Our target today is an archaeal protein, the tetratricopeptide repeat protein 21A/21B second ARM domain-containing protein, or possibly just one domain of it. Repeat proteins of this kind are built from packed helices.

Target sequence: MISRKMWGNIRSLYEQALPLMKEPGTVPEAVEKLKLIVKVQPGFHEATYALGYAHFLNGELDEAIIAWNMTVEADPGNSKANFGLAFGHMKNGDYEASRRYGRKALEGGYPEEKLRKLFEELDSLTSPEDMYEDGTILPAFDPV

The binder is a 76-residue minibinder, and this is where it begins.

Starting design: MSEEEIIEEFIELMKQLKNALRMLKIAEKEFKEAVGKGNEKAAKIVLEFIQMIAEEIEDLIEEIEELYEIYKEENQ

This is the structural model for those sequences.
């Protein structure tokens, strides 16, 4: 349990980091500020989400996934973090996990247009192996 | 203030002090790592955070001392 003053200082550090993510040259500074916050307050899910986004902007996808996992552990319905995880797992080739997190993002109210694009890309990435398994193209349809 | 209220406040202040010391330990580790990597920007960020923690610790110690003086006056 921390004092109101210390919470105010941590909140201020978090708010300083957000604008730094608007330009590539200041993203590394945002990462450092957010890492400190998350290390001392791992349950601050707004900061863990922002850290994941900062890592993503910095080209550090594995670190982004770690931070977004922390976010959903504290806030399972966080639609932005679930979408980030869906995207990150898709990029890592873990298509089953990507679909699972994408559905959680949809349930959490993430914009349907972005989710539609995600699922369409996942379908294109997972269908070719099934289409070629027996030397023929399999029909595409959902089980009821 | 009742004696029970004074003791409860001591316990709360000690919990806050313990947490500030935990944060300082984390910040010290991060500072050593930043310096070891030659990352001056990261090291400066961590030092500013250490300064914030040090001010919190000083304030907490002052509050504990003030509460102890109240306790002494009420219990001789």
């Amino acid at each position: 349990m921390i004092s109101r003053k210390m919470w105010g200082n941590i909140r201020s550090l978090y708010e300083q980091a957000l604008p730094l993510m608007k330009e590539p040259g200041t993203v590394p500074e945002a990462v450092e500020k957010l890492k400190l916050i998350v290390k001392v307050q791992p349950g601050f899910h707004e900061a863990t989400y922002a850290l994941g986004y900062a890592h993503f902007l910095n080209g550090e996808l594995d670190e982004a996934i770690i931070a977004w996992n922390m976010t959903v552990e504290a806030d399972p319905g966080n639609s932005k973090a679930n979408f980030g995880l869906a995207f990150g797992h898709m990029k890592n080739g873990d298509y089953e996990a990507s679909r699972r997190y994408g559905r959680k993002a949809l349930e959490g109210g993430y914009p349907e247009e972005k989710l539609r694009k995600l699922f369409e890309e996942l379908d294109s990435l997972t269908s070719p192996e099934d289409m070629y398994e027996d030397g023929t193209i399999l029909p595409a349809f959902d089980p009821v | 203030m009742s004696e029970e209220e004074i003791i409860e406040e001591f316990i709360e202040l000690m919990k806050q002090l313990k947490n500030a010391l935990r944060m300082l330990k984390i910040a010290e580790k991060e500072f050593k790592e930043a310096v070891g990597k030659g990352n001056e920007k990261a090291a400066k960020i961590v030092l500013e955070f250490i300064q914030m923690i040090a001010e919190e610790i000083e304030d907490l110690i002052e509050e504990i001392e003030e509460l102890y003086e109240i306790y002494k006056e009420e219990n001789q």

Everything here, structures and outcomes alike, is computed: the rankings express how good an interface is predicted to be, and no experiment stands behind them.

The binder lays two helices against the target's first residues, M1 to S3, and two target helices, one running through K5, M6, N9, I10 and L13, the other from E29 to V40. In the binder's helix 1, Q16 and N19 meet the target's first residues, R22 hydrogen-bonds to the backbone of V40, M23 and I26 cover oily surface, and E30 forms a salt bridge with K39. In helix 2, A42, I45 and V46 line the second target helix, F49 sits among L13, L36 and V40, M52 touches N9, and E56 and D59 reach S3, M6 and K5. Each round changes a few residues in the best design so far. Try to guess each result before I give it.

## Round 1: Q16R + E30R

Both mutations put arginine on helix 1. Q16 rests on the target's S3, while E30 lies along L36 and pairs with K39.

The variant ranks far lower, so the starting design stays. R16 still touches S3, and R30 finds a new salt bridge with the target's E32 but gives up the one with K39. A likely reason is charge: arginine near K39 swaps attraction for repulsion.

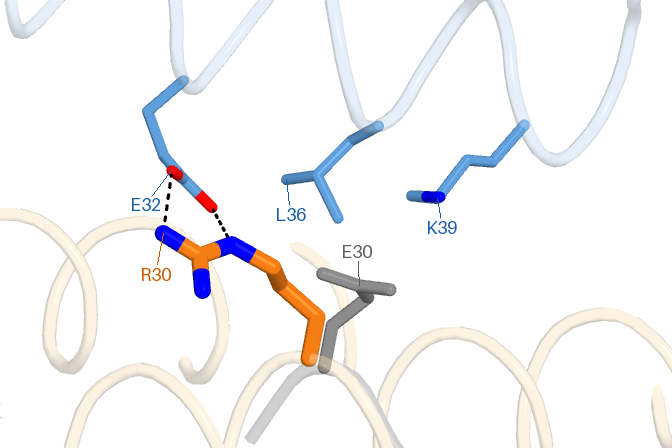
The E30R mutation beside target residues E32, L36 and K39, with the old side chain in gray, the new one in orange and the target in blue. Here and below, any dashes link polar atoms that lie close in one sampled model; the text follows the consensus of the predictions, so the two can differ.

## Round 2: R22H + E30K

R22 holds the backbone of the target's V40, and E30 again faces L36 and K39. Both change at once.

Computed binding goes down sharply, and the starting design is kept. The model can't place this complex with confidence, so there are no new contacts to trust. Lysine facing K39 probably hurts, as like charges repel, but H22 may share the blame.

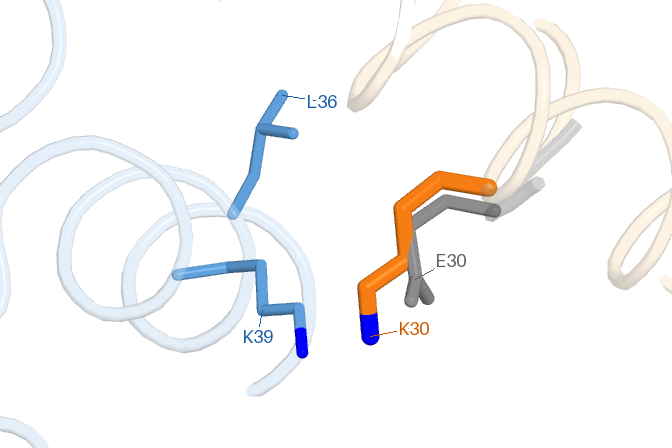
The E30K mutation near target residues L36 and K39.

## Round 3: M23F + E30V + F49N

Three mutations now. M23 covers the target's I2, M6 and V40; E30 pairs with K39; F49, on helix 2, nestles against L13, L36 and V40.

This is predicted to impair binding badly, and nothing carries forward. Again the pose is too uncertain to read. Polar asparagine is presumably a poor replacement for phenylalanine among oily residues, though the round can't separate the three changes.

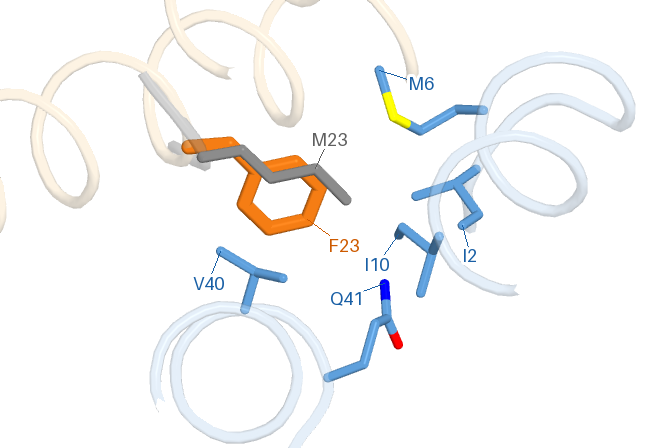
The M23F mutation, laid onto the earlier design's pose, near target residues I2, M6, I10, V40 and Q41.

## Round 4: R22L + A42M

R22 bonds to the backbone of V40. A42, at the start of helix 2's contact surface, sits on the target's E32.

The modelled interaction gets much weaker, and the starting design remains the best so far. M42 keeps its place on E32, and F49 even gains I10, but L22 settles on no lasting partner. Leucine's side chain can't hydrogen-bond, which may explain much of the drop.

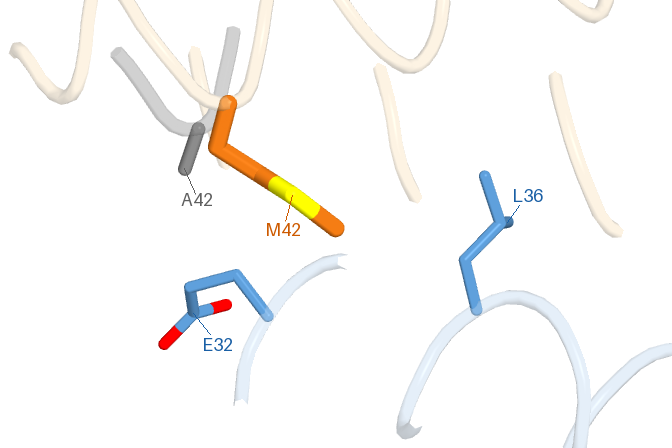
The A42M mutation near target residues E32 and L36.

## Round 5: Q16G + M23I

Q16 touches S3, and M23 spans I2, M6 and V40 on the target. One mutation removes a side chain; the other trades one oily residue for another.

The pair ranks lower, so it is dropped. I23 keeps all three of its neighbours, while G16 loses S3 and the unchanged R22 loses its bond to V40. Glycine has no side chain to offer, which probably costs something here.

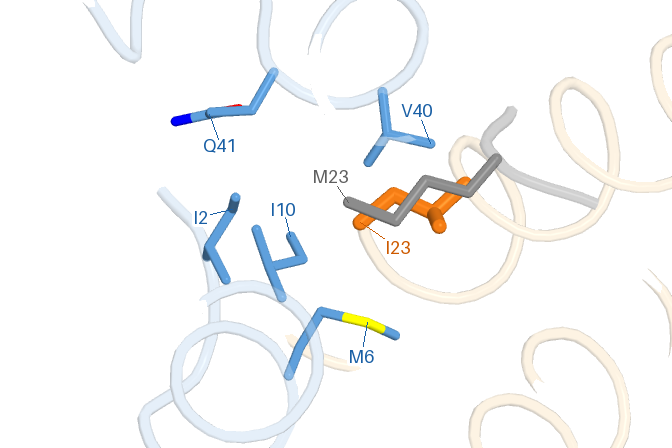
The M23I mutation near target residues I2, M6, I10, V40 and Q41.

## Round 6: R22K + E30P

R22 still holds V40's backbone, and E30 still pairs with K39 while leaning on L36. Lysine keeps the positive charge at 22; proline removes the negative one at 30.

Predicted binding slips, and the starting design stays. P30 touches L36 and K39 but has no charge for a salt bridge, and K22 finds no steady partner. Losing those two polar links is the likely cost, in proportions we can't tell.

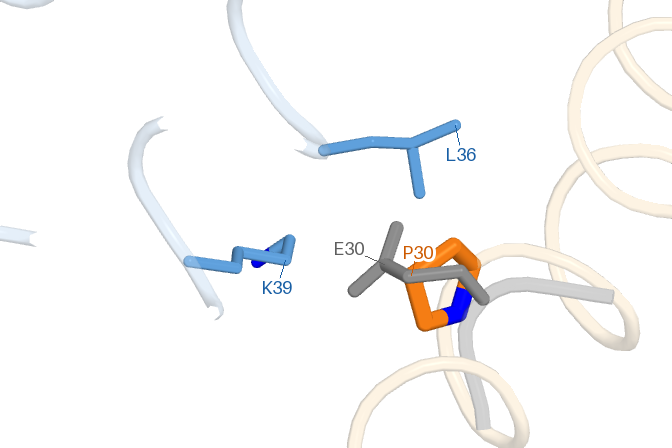
The E30P mutation near target residues L36 and K39.

## Round 7: N19F + V46F + M52W

Three aromatic residues go in together. N19 bonds to the backbone of the target's M1 and touches I2, V46 leans on L36, and M52 rests on N9.

The variant ranks far lower and is set aside. With no trustworthy pose, contacts can't say why. Three bulky rings may simply be too much to fit, but no single one can be blamed.

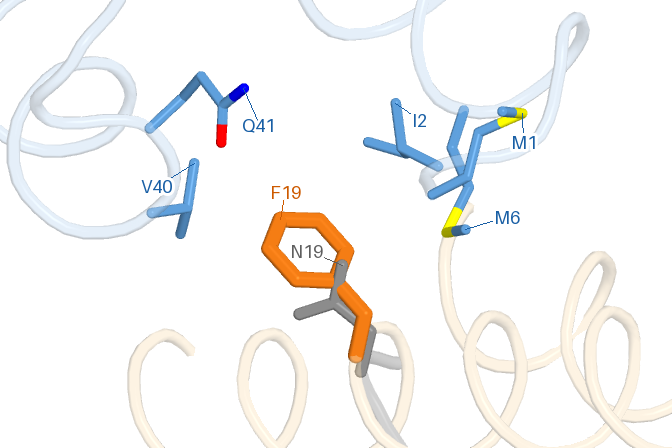
The N19F mutation near target residues M1, I2, M6, V40 and Q41.

## Round 8: E30Y + M52N

E30 has its salt bridge with K39, and M52 its contact with N9. Tyrosine and asparagine replace them.

There is no real change in rank, so the starting design is kept. Y30 hydrogen-bonds to E32, both side chain and backbone, and lies against K35, L36 and K39. N52 stays on N9. Tyrosine's ring and hydroxyl seem to make up for the lost charge.

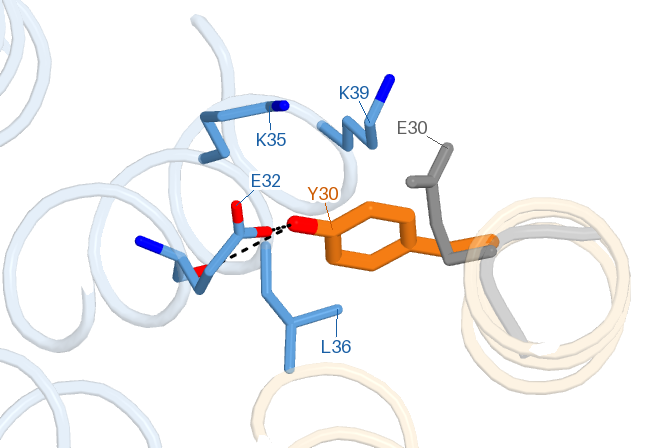
The E30Y mutation near target residues E32, K35, L36 and K39.

## Round 9: Q16F + I53V

Q16 touches only S3. I53, on helix 2, just grazes the target's M6.

This pair is predicted to improve binding, and it becomes the best design so far. F16 now covers M1, I2 and S3, V53 sits properly against M6, and the unchanged F49 reaches M6 too. The larger, oilier side chain at 16 probably suits M1 and I2 better, although V53 may contribute.

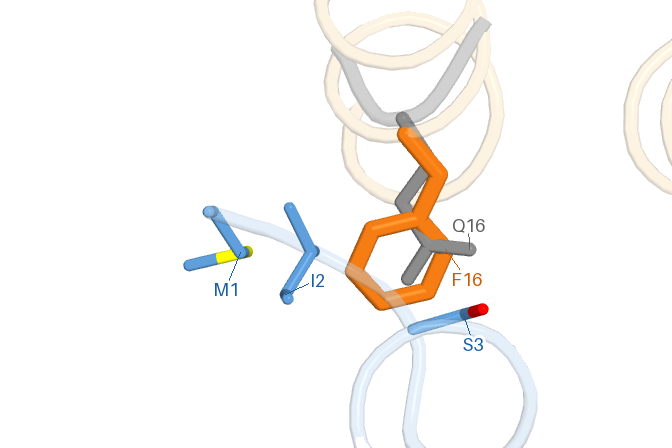
The Q16F mutation over target residues M1, I2 and S3.

## Round 10: K15L + N19D + E56T

Working from the design with F16 and V53, we change three more residues. K15 only brushes M1, N19 bonds to M1's backbone and touches I2, and E56 bonds to S3 and lies on M6.

Up it goes: the triple ranks higher and is carried forward. Yet the contact list shrinks. D19 keeps only M1, T56 keeps M6 without the bond to S3, and L15 still just brushes M1. The contacts don't explain the gain, and nothing here isolates one mutation.

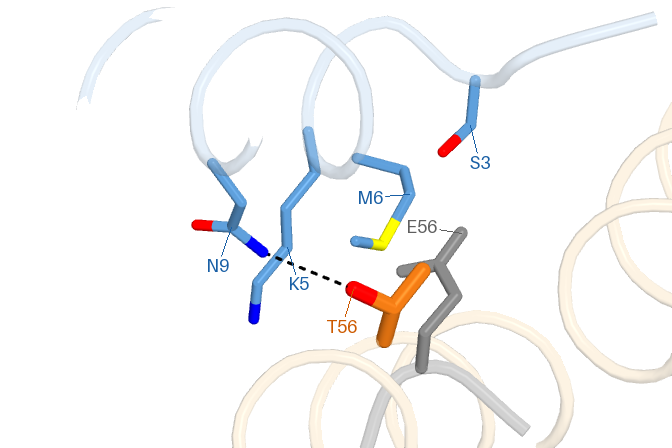
The E56T mutation near target residues S3, K5, M6 and N9.

## Round 11: D19E + M23S

D19 touches M1. M23 now lies across I2, M6, I10 and V40, in the oily middle of the site.

The modelled interaction gets weaker, so D19 and M23 stay. E19 actually gains I2 and a hydrogen bond to Q41, while S23 has only a faint hold on M6 and V40. Serine is small and polar, probably a poor cover for that oily patch.

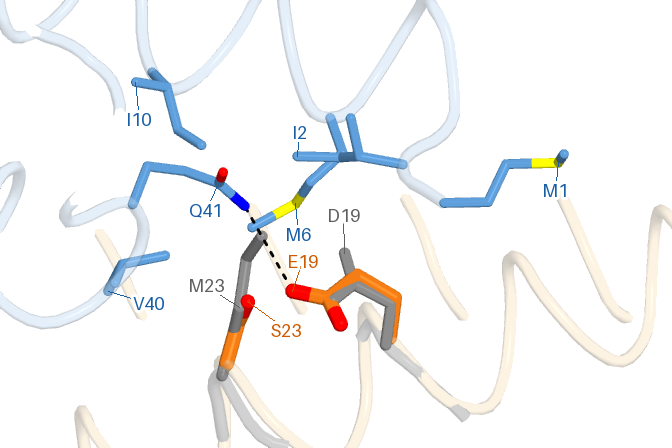
The D19E and M23S mutations near target residues M1, I2, M6, I10, V40 and Q41.

## Round 12: F16L + M52K

F16 covers M1, I2 and S3; M52 rests on N9. Leucine and lysine take their places.

The rank holds level, and the best design so far is unchanged. L16 meets the same three target residues, and K52 stays on N9. Leucine is oily too, which may be why position 16 tolerates it.

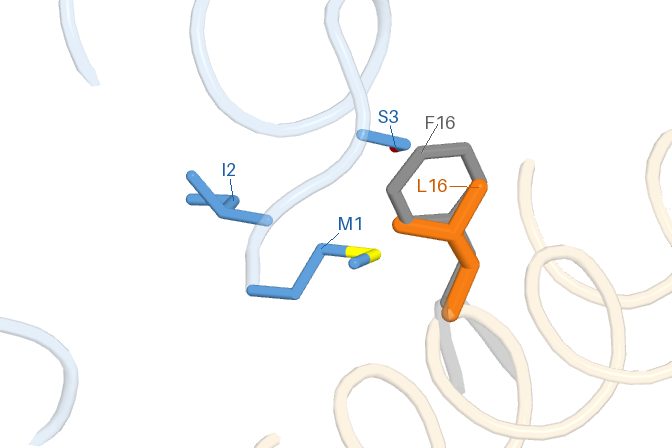
The F16L mutation over target residues M1, I2 and S3.

## Round 13: I26A + I45M

I26 touches K39 and V40 on the target. I45, across on helix 2, leans on K33.

Computed binding goes down, and both isoleucines remain. M45 spreads over E32, K33 and L36, so contacts are gained there, and A26 still reaches its two neighbours. Alanine's smaller side chain may cover them less well, but the pairing leaves that open.

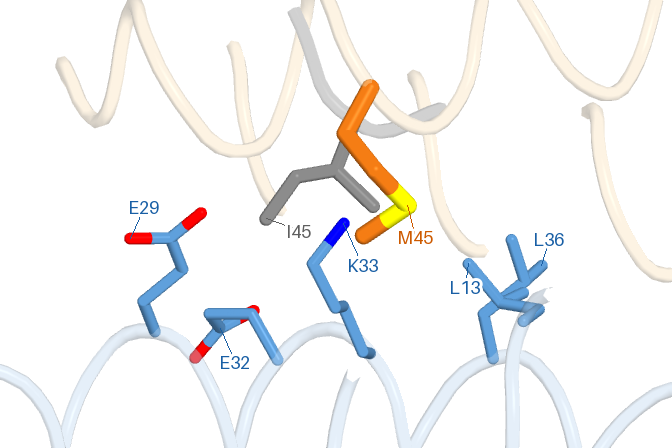
The I45M mutation near target residues L13, E29, E32, K33 and L36.

## Round 14: F16L + R22L

F16L returns, this time beside R22L. F16 covers M1, I2 and S3, and R22 holds V40's backbone.

The variant ranks far lower and is discarded. L16 keeps I2 and S3 but not M1, D19 lets go of M1 as well, and L22 has no steady contact. Since F16L passed without harm beside M52K, suspicion falls on losing arginine's hydrogen bond.

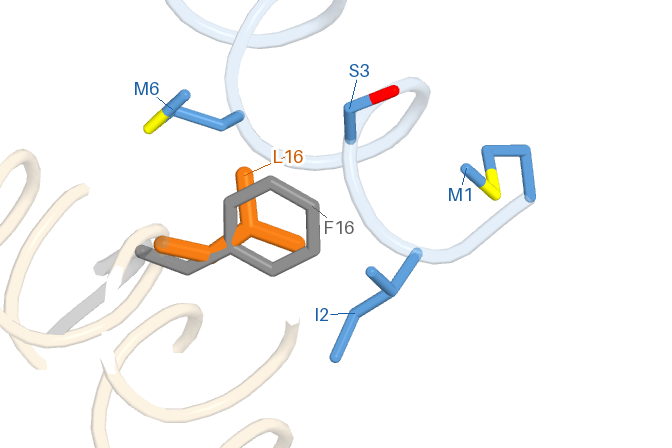
The F16L mutation near target residues M1, I2, S3 and M6.

## Round 15: M23I + M52K

Two mutations we have met before, now together. M23 covers I2, M6, I10 and V40; M52 sits on N9.

The pair is predicted to improve binding and becomes the best design so far. I23 keeps M6 and V40, K52 adds a backbone hydrogen bond to N9, and F49 picks up N9 and I10 while leaving M6. Isoleucine keeps position 23 oily, which probably matters, but the credit can't be divided.

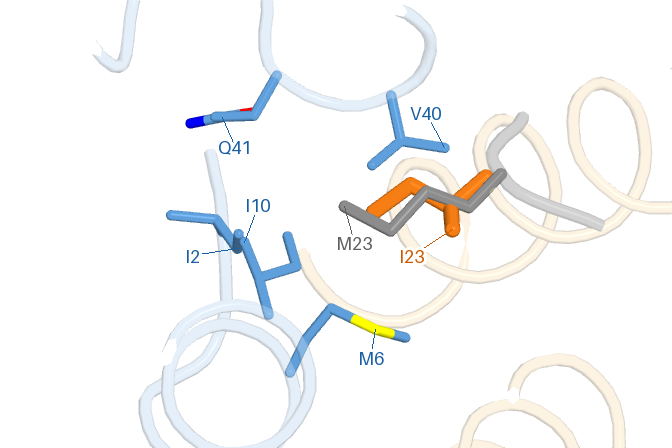
The M23I mutation near target residues I2, M6, I10, V40 and Q41.

## Round 16: F49Y + K52G

F49 now touches N9, I10, L13, L36 and V40, and its neighbour K52 holds N9. Tyrosine adds one hydroxyl; glycine strips a side chain away.

Far lower in rank, this variant goes no further. Y49 loses V40, G52 hardly meets N9, and F16 and D19 both lose M1. A polar hydroxyl among oily residues may be unwelcome, though glycine could be equally at fault.

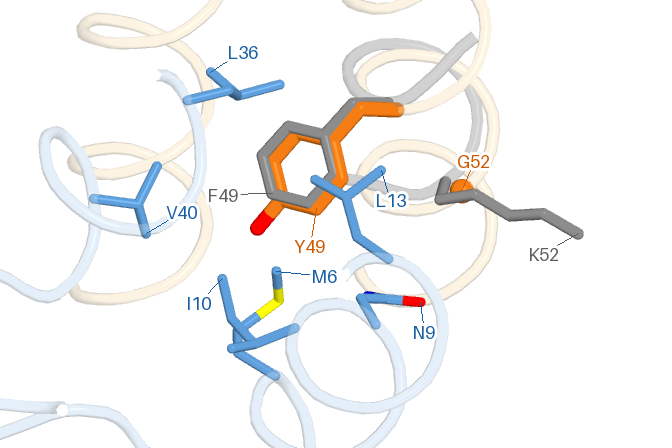
The F49Y and K52G mutations near target residues M6, N9, I10, L13, L36 and V40.

## Round 17: D19N + E69A

D19 touches M1. E69, far along helix 2, has no steady contact with the target.

Nothing much moves in the ranking, and the best design so far stays. N19 recovers a hydrogen bond to M1's backbone, without visible benefit, and A69 remains clear of the target. Asparagine and aspartate are similar in size, so position 19 may accept either.

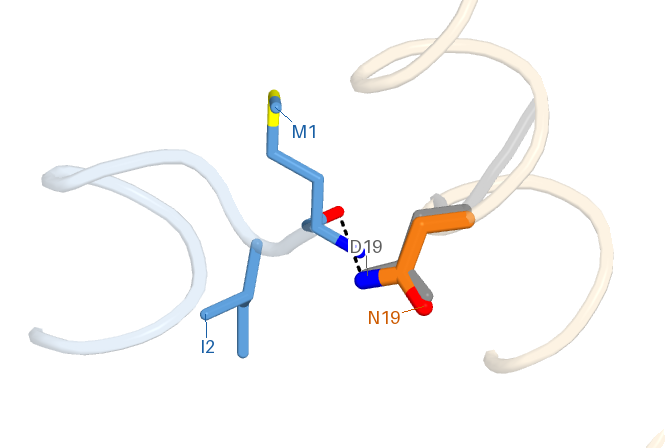
The D19N mutation near target residues M1 and I2.

## Round 18: D19N + I45V + L47S

D19 touches M1, I45 leans on K33, and L47 makes no steady contact with the target.

The result is a draw, and the mutations aren't kept. N19 stays on M1, V45 touches both E32 and K33, and S47 remains without a partner. Valine is oily like isoleucine, which may be why the swap at 45 passes quietly.

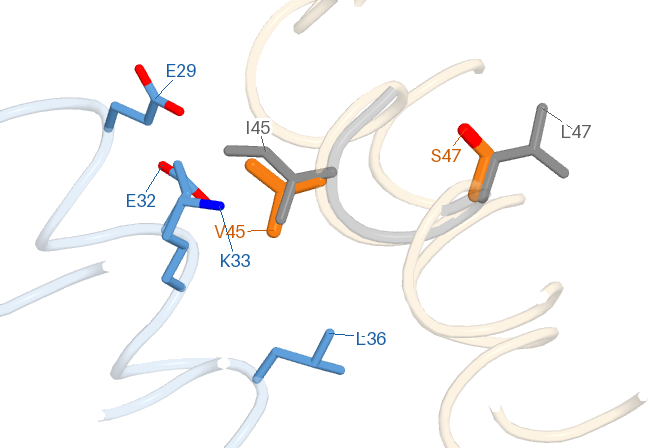
The I45V and L47S mutations near target residues E29, E32, K33 and L36.

## Where we end up

The best design overall is the one from round 15. It carries K15L, Q16F, N19D, M23I, M52K, I53V and E56T, and it ranks far above the start.

Final design: MSEEEIIEEFIELMLFLKDALRILKIAEKEFKEAVGKGNEKAAKIVLEFIQKVAETIEDLIEEIEELYEIYKEENQ

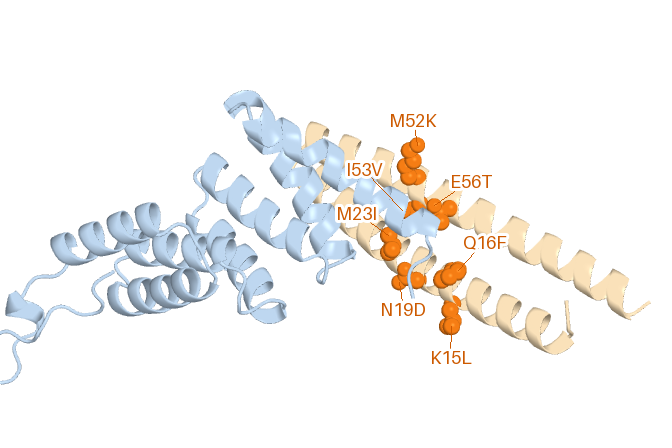
The whole final complex, target in pale blue and binder in pale orange, with the side chains that differ from the start shown as orange spheres.

## What this target wants from a binder

The predictions favor an oily side chain at 16, over the target's M1, I2 and S3: phenylalanine arrives in a gain, and leucine can stand in. Position 19, beside M1, accepts aspartate or asparagine; glutamate and phenylalanine appear only in losing rounds, always with company.

Keep arginine at 22. Histidine, lysine and leucine all come with losses, and none shows a steady contact to replace the bond to V40's backbone. At 23, favor methionine or isoleucine over M6 and V40, and avoid small, polar serine. At 26, isoleucine is the safer choice, on the evidence of one paired round.

Position 30 faces K39, so glutamate fits, and tyrosine is the one tested alternative that holds level. Avoid positive charge there: arginine and lysine both sit in heavy losses.

On helix 2, keep phenylalanine at 49, in the oily groove between the target's two helices; asparagine and tyrosine both appear in large drops. Near N9, position 52 takes methionine, asparagine or lysine, while tryptophan and glycine are doubtful. Isoleucine or valine suits 45. Valine at 53 and threonine at 56 come in with gains, but neither has been tested alone. D59 keeps its salt bridge with K5 in the final model and was never varied, so leaving it alone is the cautious choice.